# Shaping a minibinder for a bacterial rhamnogalacturonan lyase domain

The target is a bacterial rhamnogalacturonan lyase domain-containing protein.

Target sequence: MTTGLKIETGFFPLAFFLHFVTPTIEINGKKYKKEWGLHLFQLTPGDYVVKISFPYIGMSDCGANEIKVSLSEGETRIIIYSMPPWIFAKGSIRVV

Starting minibinder sequence: NNEREKLKKELQKIAEKLEKLKKSANSKYKKQIKALIKQIEIIIEKYDDPEILREFLYFIEYQYAMMKEEVANQ

Structure prediction before any mutation:
């Protein structure tokens, strides 16, 4: 069994232009540029702060939001992030 | 005439509506409206593909509708 996170990032269908940008997934300060979609992260047991954002015209860190998650040995947790339909809002982020 | 110019003109009209809306907005929403106007200016300058411009127009129309609601409820 692997310990880790499955992180899914998605956007509203009306925001097609986000195909041209890559969101940033930040796990305890370490940044990962991963395309929209599902990504697996193998991690050690412990406490994690996961922050997700994306760049947009004239704005960095759009839709930024974060969530705290704890991982036990052999545990995989699922985090779902959705781009906000209102560009000035925080993105939706939750642990399943 | 071409669809590119028509779409850019529609985007410019939204920028004009945002300028008018800004007059009744508090300082927080004035900053957000200025950002939206700037985004429209960049879109018009940077993009020429009608398909891309049409999708931006949809997105910007949605932002304008949301901003109107925010200002009305301020």
């Amino acid at each position: 069994m692997t310990t880790g996170l499955k992180i899914e990032t998605g956007f509203f269908p009306l925001a097609f232009f986000l195909h041209f940008v890559t969101p940033t997934i930040e796990i305890n300060g370490k940044k990962y540029k991963k395309e929209w979609g599902l990504h697996l992260f193998q991690l050690t047991p412990g406490d994690y702060v996961v922050k997700i954002s994306f760049p947009y015209i004239g704005m960095s860190d759009c839709g930024a939001n974060e969530i705290k998650v704890s991982l036990s040995e052999g545990e995989t947790r699922i985090i779902i992030y959705s781009m906000p339909p209102w560009i000035f809002a925080k993105g939706s982020i939750r642990v399943v | 005439n071409n669809e590119r110019e028509k779409l850019k003109k529609e985007l410019q009209k939204i920028a004009e509506k945002l300028e008018k809306l800004k007059k009744s907005a508090n300082s927080k929403y004035k900053k957000q409206i200025k950002a939206l106007i700037k985004q429209i200016e960049i879109i018009i300058e940077k993009y020429d593909d009608p398909e891309i411009l049409r999708e931006f127009l949809y997105f910007i129309e949605y932002q304008y509708a949301m901003m109107k609601e925010e200002v009305a409820n301020q």

All structures and effects described here are computed, not measured by experiment.

## 1. Positions 32 and 36

The first design changes Q to A at position 32 and L to R at position 36. Both original residues lie in the binder's second helix and rest against target F88. Per the run, the pair appears to compromise predicted binding severely. No reliable complex emerges, so the starting design remains the parent sequence. Shortening one neighbor and charging the other probably leaves F88 poorly covered.

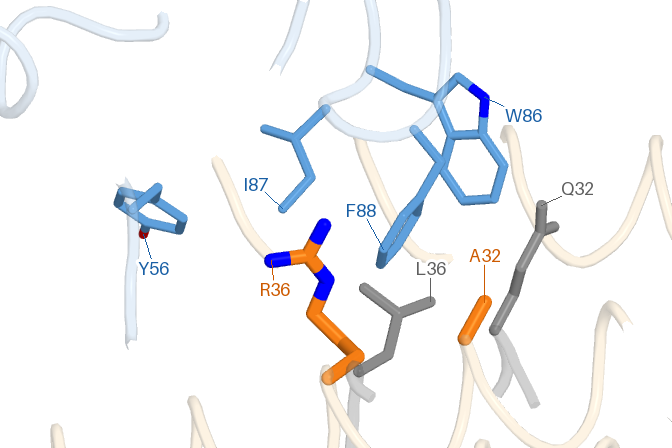
Q to A at position 32 and L to R at position 36 near target Y56, W86, I87 and F88, with old side chains gray, new ones orange and target residues blue. These views use one predicted model apiece and draw its polar contacts as dashes; the text counts only contacts that most of the models share.

## 2. Positions 42 and 63

This design combines I to W at position 42 with Q to Y at position 63. Binder I42, in the second helix, touches target I57. Binder Q63, in the third, hydrogen-bonds to the backbone of target P85 and I87 and leans on W86 and I87. Our model estimates that the mutations greatly diminish binding. The placement becomes uncertain, perhaps because both rings are bulky and tyrosine cannot reproduce the amide's hydrogen bonds.

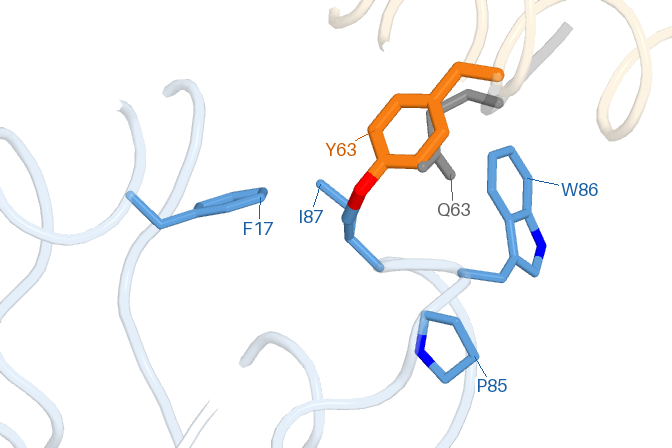
Q to Y at position 63, with target F17, P85, W86 and I87.

## 3. Positions 36 and 63

The mutations are L to E at position 36, beside target F88, and Q to R at position 63, which bonds to the target's loop backbone. Our model suggests that they strongly hinder recognition of the target, and it finds no dependable arrangement. Glutamate is a poor partner for a phenyl ring, and arginine may be too long for the backbone site.

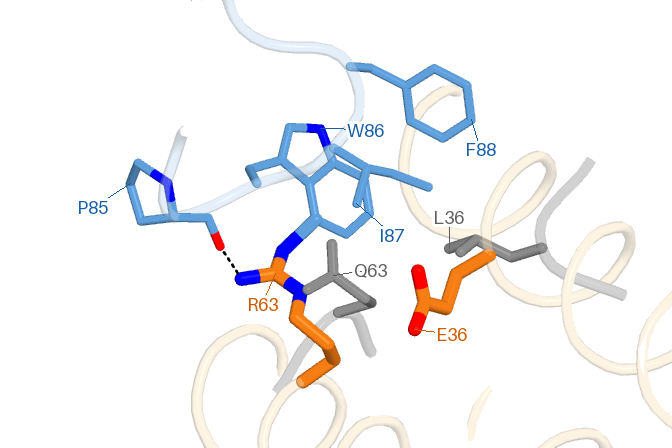
L to E at position 36 and Q to R at position 63, with target P85, W86, I87 and F88.

## 4. Positions 62 and 67

Two mutations fall in the third helix: Y to S at position 62 and M to K at position 67. Binder Y62 lies against target P85, while M67 meets W86 and F88. Put simply, the pair is predicted to make this binder stick much less tightly. Its position is unresolved, but losing a ring and placing a charge beside two aromatics plausibly weakens hydrophobic contact.

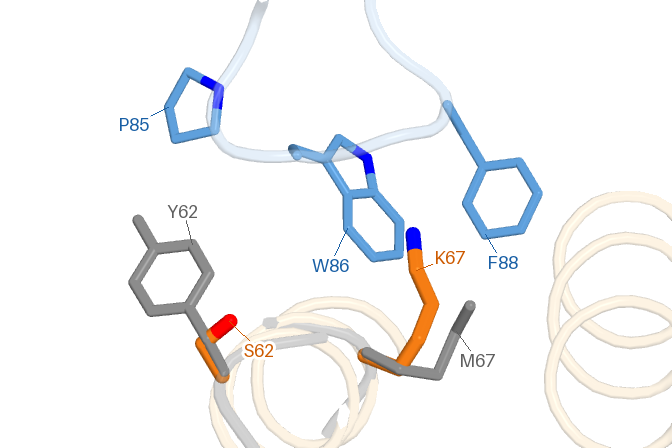
Y to S at position 62 and M to K at position 67, overlaid on the parent's pose near target P85, W86 and F88.

## 5. Positions 56 and 63

Here F to Q at position 56 accompanies Q to Y at position 63. Binder F56, in the third helix, contacts target F17 and I57, and Q63 holds the backbone of target P85 and I87. Per the run, the combination appears to compromise predicted binding. With no trustworthy structure, we can only infer that giving up both a nonpolar contact and the amide's bonds is costly.

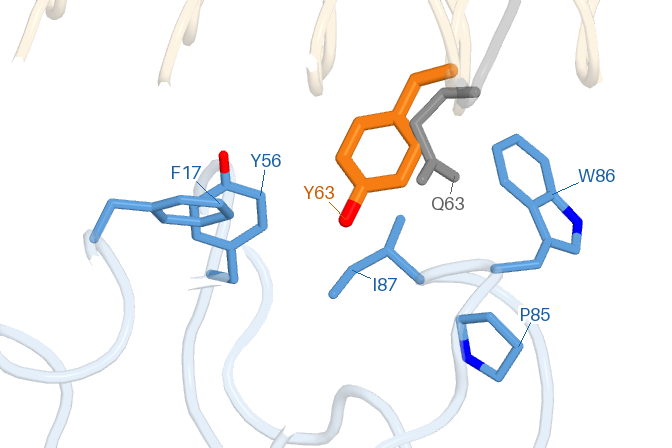
Q to Y at position 63, with target F17, Y56, P85, W86 and I87.

## 6. Positions 32 and 36

The design makes Q to E at position 32 and L to F at position 36, replacing two neighbors of target F88. Our model estimates that this diminishes binding, and the docking is uncertain. Phenylalanine keeps position 36 hydrophobic, so its shape may be at fault, or else the new charge at position 32.

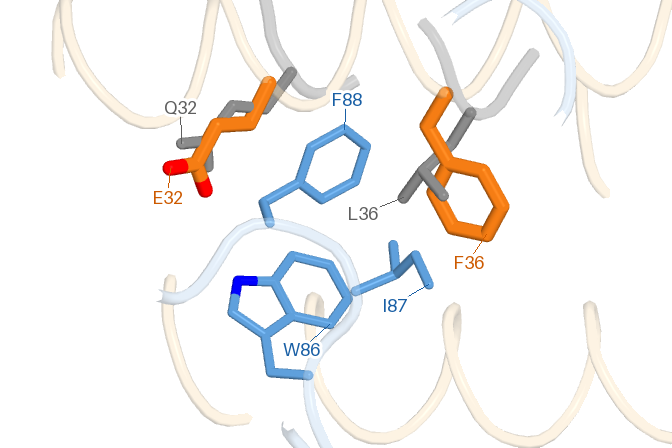
Q to E at position 32 and L to F at position 36, with target W86, I87 and F88.

## 7. Positions 36 and 56

L to N at position 36 is paired with F to E at position 56. The binder's leucine touches target F88, and its phenylalanine touches target F17 and I57. Our model suggests that the mutations badly hinder recognition, leaving no well-defined complex. Polar groups shed water at a cost, which these nonpolar partners probably cannot repay.

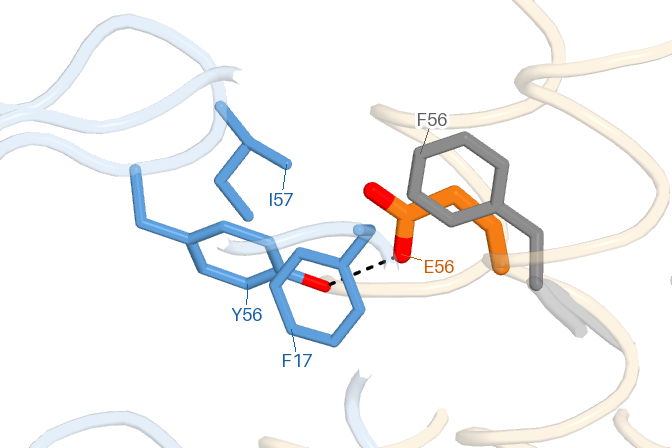
F to E at position 56, with target F17, Y56 and I57.

## 8. Positions 32 and 43

The mutations are Q to I at position 32, next to target F88, and I to L at position 43, a second-helix contact with target I57. Put simply, the binder is expected to stick less tightly.

Binder I32 reaches target M59 as well as F88, and L43 moves to target F20. Binder L36 trades F88 for I57, which gains binder A35 but loses Q39 and I42. Binder Y62 picks up target W86. The second helix seems to shift into a less suitable fit, despite the added hydrophobicity.

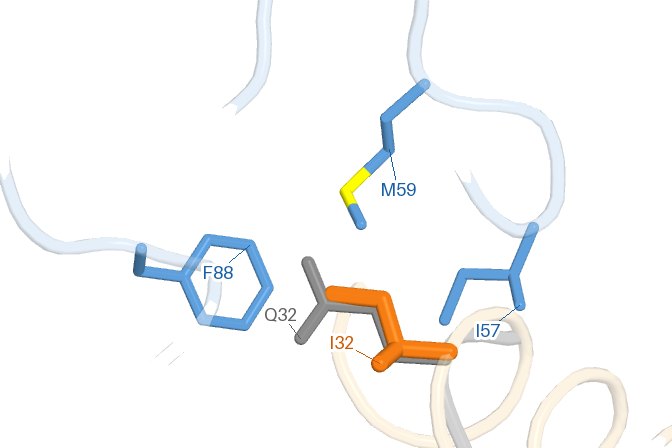
Q to I at position 32 near target I57, M59 and F88, with the old binder overlaid on the new pose.

## 9. Positions 43 and 55

This design carries I to K at position 43 and E to D at position 55. Binder I43 touches target I57, and E55, in the third helix, touches target F16. Per the run, the pair appears to be neutral for predicted binding, and the parent sequence is kept.

Binder K43 settles against target F17, while D55 only grazes target L14 and F16. Binder I42 loses target I57, and F59 loses target M83. These positions seem tolerant, although opposing effects could cancel.

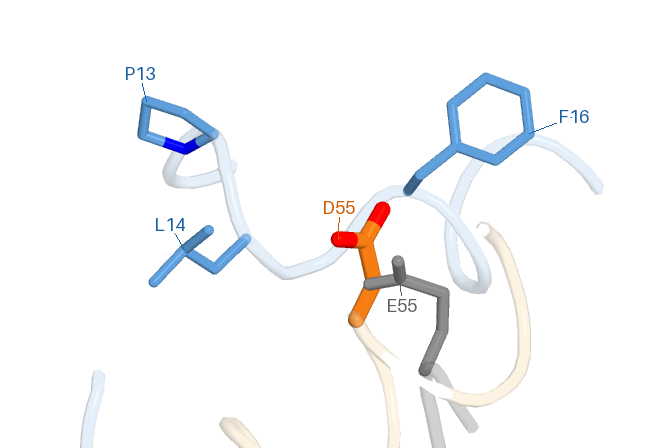
E to D at position 55, with target P13, L14 and F16.

## 10. Positions 63 and 66

Q to L at position 63 replaces the amide bonded to the target backbone, and M to I at position 66 replaces a third-helix contact with target W86. Our model estimates that binding falls sharply, and it cannot place the binder reliably. Leucine's side chain forms no hydrogen bonds, and branched isoleucine may follow the tryptophan's surface less well than flexible methionine.

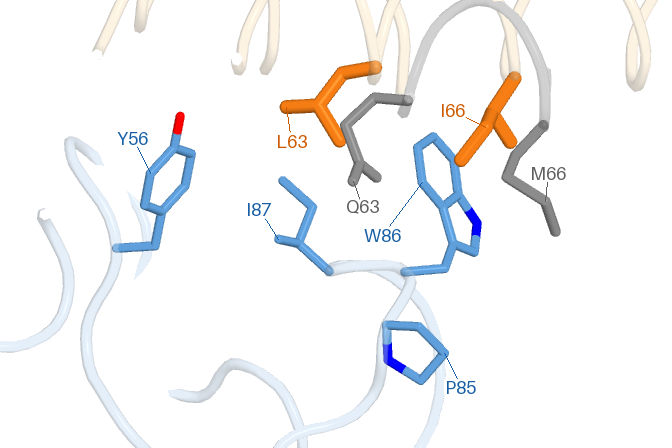
Q to L at position 63 and M to I at position 66, with target Y56, P85, W86 and I87.

## 11. Positions 52 and 59

The third helix receives I to L at position 52 and F to L at position 59. Binder I52 contacts target F16, while F59 spans target F17, Y56, M83 and I87. Our model suggests that the mutations hinder recognition of the target.

Binder L52 switches to target F20, and L59 keeps only F17 and Y56. Binder Q63, though unchanged, loses both backbone hydrogen bonds. A ring at position 59 may therefore help seat the helix against the target loop, though position 52 could also contribute.

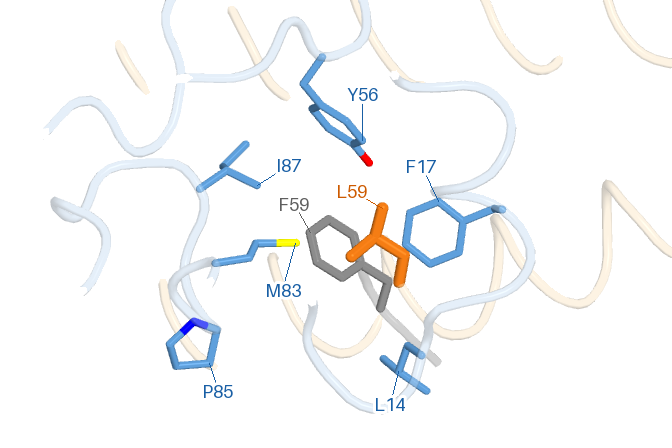
F to L at position 59, with target L14, F17, Y56, M83, P85 and I87.

## 12. Positions 32 and 66

The design joins Q to V at position 32, beside target F88, with M to I at position 66, beside target W86. Put simply, the pair is predicted to loosen the binder's hold greatly. No convincing complex forms. Both replacements branch close to the backbone, which helices tend to disfavor, and both shorten the reach toward an aromatic partner.

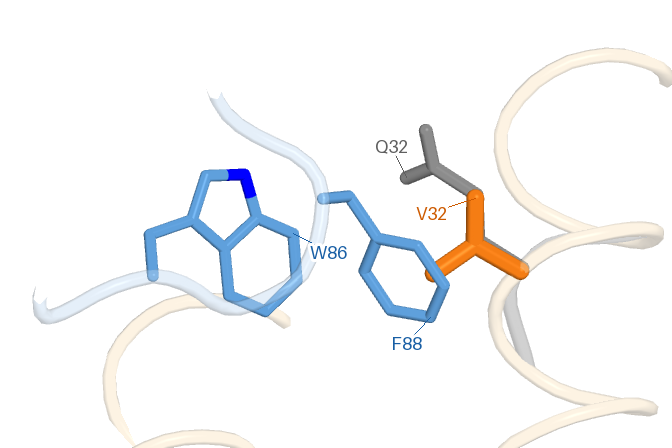
Q to V at position 32, overlaid on the parent's pose near target W86 and F88.

## 13. Positions 36 and 66

L to Y at position 36 and M to F at position 66 introduce rings where aliphatic chains meet target F88 and W86, respectively. Per the run, this appears to compromise predicted binding severely. The binding mode is uncertain, but rigid rings may crowd these sites instead of stacking.

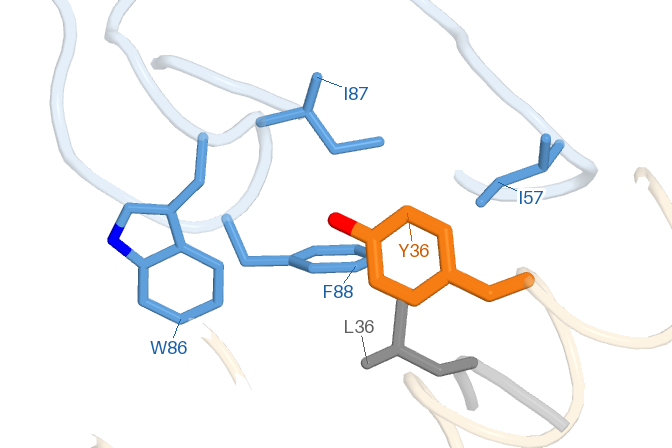
L to Y at position 36, with target I57, W86, I87 and F88.

## 14. Positions 66 and 67

The mutations are M to R at position 66 and M to L at position 67. Both methionines touch target W86, and M67 also touches F88. Our model estimates that binding is greatly diminished, with no dependable placement. Arginine can pair with tryptophan and leucine resembles methionine, yet this loop may prefer chains that are both unbranched and nonpolar.

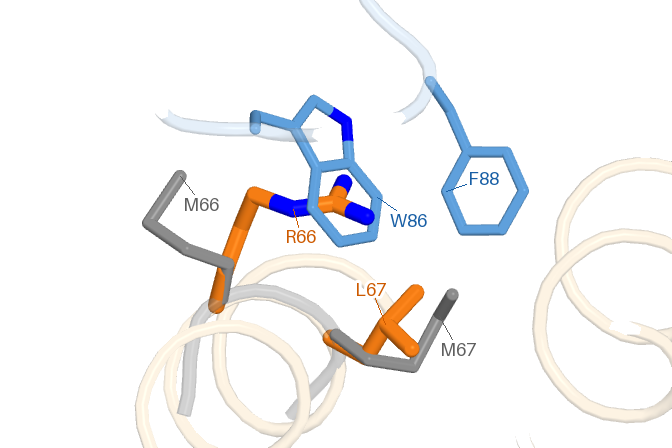
M to R at position 66 and M to L at position 67, overlaid on the parent's pose near target W86 and F88.

## 15. Positions 51 and 63

This design makes E to K at position 51 and Q to N at position 63. Binder E51, in the third helix, has no stable target contact, while Q63 bonds to the backbone of target P85 and I87. Our model suggests that the pair strongly enhances recognition, and it becomes the parent sequence.

Binder N63 keeps both hydrogen bonds and the contacts with W86 and I87. Binder Y62 gains target L14 and W86, and F59 exchanges target Y56 and M83 for A15. Unlike tyrosine, arginine and leucine, asparagine preserves the amide, and its shorter chain may draw the helix closer. Binder K51 still makes no stable contact, but its charge reversal cannot be excluded as a cause.

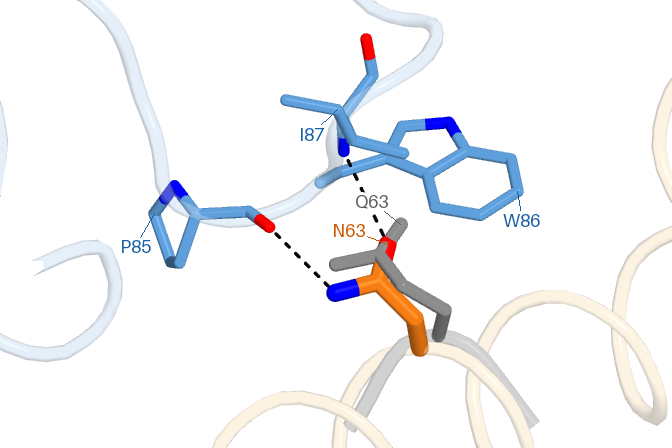
Q to N at position 63, with target P85, W86 and I87.

## 16. Positions 62 and 67

Next come Y to M at position 62 and M to N at position 67. In the parent sequence, Y62 touches target L14, P85 and W86, and M67 touches W86 and F88. Put simply, the binder is expected to stick far less tightly, so neither mutation is kept. The complex is poorly defined. As in design 4, losing the ring and making position 67 polar probably strips cover from the loop.

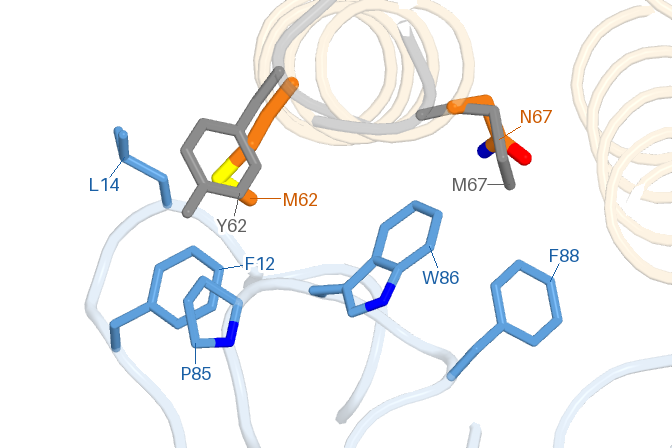
Y to M at position 62 and M to N at position 67, with target F12, L14, P85, W86 and F88.

## 17. Positions 39 and 55

Q to T at position 39 is combined with E to D at position 55. In the parent sequence, second-helix Q39 lies against target Y56 and I57, and E55 against target F16. Per the run, the pair appears to boost predicted binding, and both mutations are carried forward.

Binder T39 contacts target F17 and hydrogen-bonds to Y56, while D55 moves to target L14, which binder Y62 releases. Binder A35 gains target Y56 and I57, and K31 gains target M59. Compact threonine may let the second helix settle closer. Aspartate 55 also occurs in the neutral design 9, which hints at a role for threonine without isolating it.

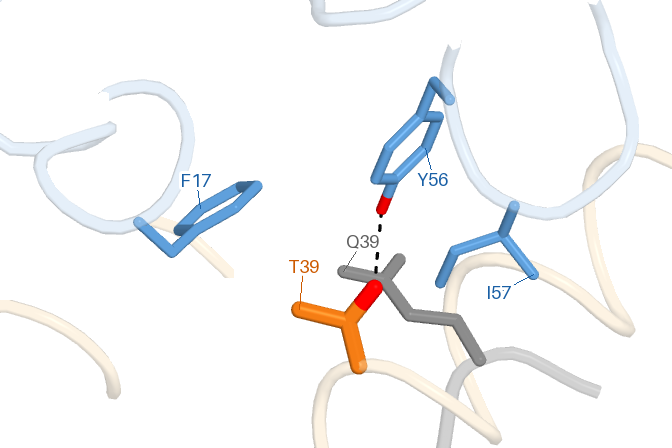
Q to T at position 39, with target F17, Y56 and I57.

## 18. Positions 14 and 59

The mutations are I to V at position 14 and F to Y at position 59. Binder I14, in the first helix, has no stable target contact, while F59 touches target L14, A15, F17 and I87. Our model estimates that the pair boosts binding, and both are kept.

Binder Y59 retains L14, A15 and F17, gives up I87, adds F12 and P85, and hydrogen-bonds to the P85 backbone. Tyrosine keeps the ring that leucine lacks and adds a polar anchor, a likely reason for the gain. Binder V14 stays clear of the target, though an indirect effect is possible.

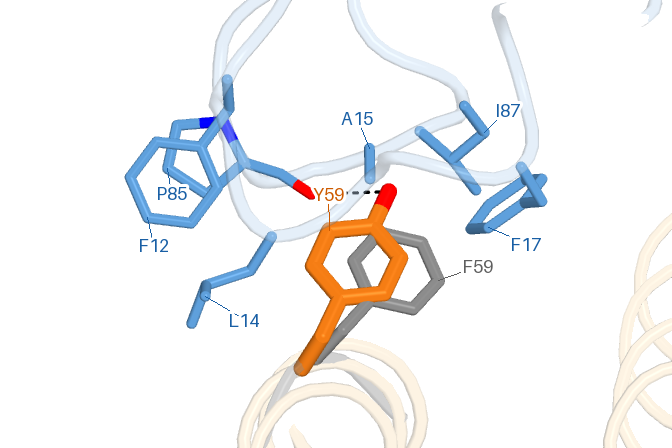
F to Y at position 59, with target F12, L14, A15, F17, P85 and I87.

## What this target wants from a binder

Design 18 is the best overall, combining the mutations of designs 15, 17 and 18. Its interface is modelled with confidence, and its predicted binding far exceeds that of the starting design.

Final sequence: NNEREKLKKELQKVAEKLEKLKKSANSKYKKQIKALIKTIEIIIEKYDDPKILRDFLYYIEYNYAMMKEEVANQ

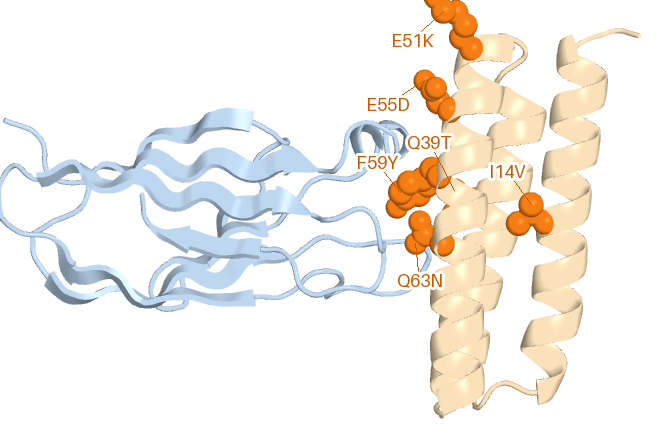
The final complex, with the target pale blue, the binder pale orange and side chains that differ from the start as orange spheres.

The predictions favor nonpolar cover for the target's aromatic residues, anchored by a few well-placed hydrogen bonds. Binder position 63 suits a short amide that bonds to the backbone of target P85 and I87. Position 59 suits a ring, preferably tyrosine, bridging P85 and the target's F12 to F17 stretch. Position 39 suits a small hydroxyl-bearing residue that bonds to target Y56.

Around these anchors, the predictions favor keeping binder F56 against target F16 and F17, Y62 against P85 and W86, the methionines at 66 and 67 against W86, and Q32 and L36 against F88. Positions 43 and 55 seem more forgiving.

The changes to avoid are losing the amide at 63, removing the rings at 56, 59 or 62, and putting charged, bulky or differently branched residues beside target W86 and F88. Because every design changes two residues at once, each single-position preference remains an inference.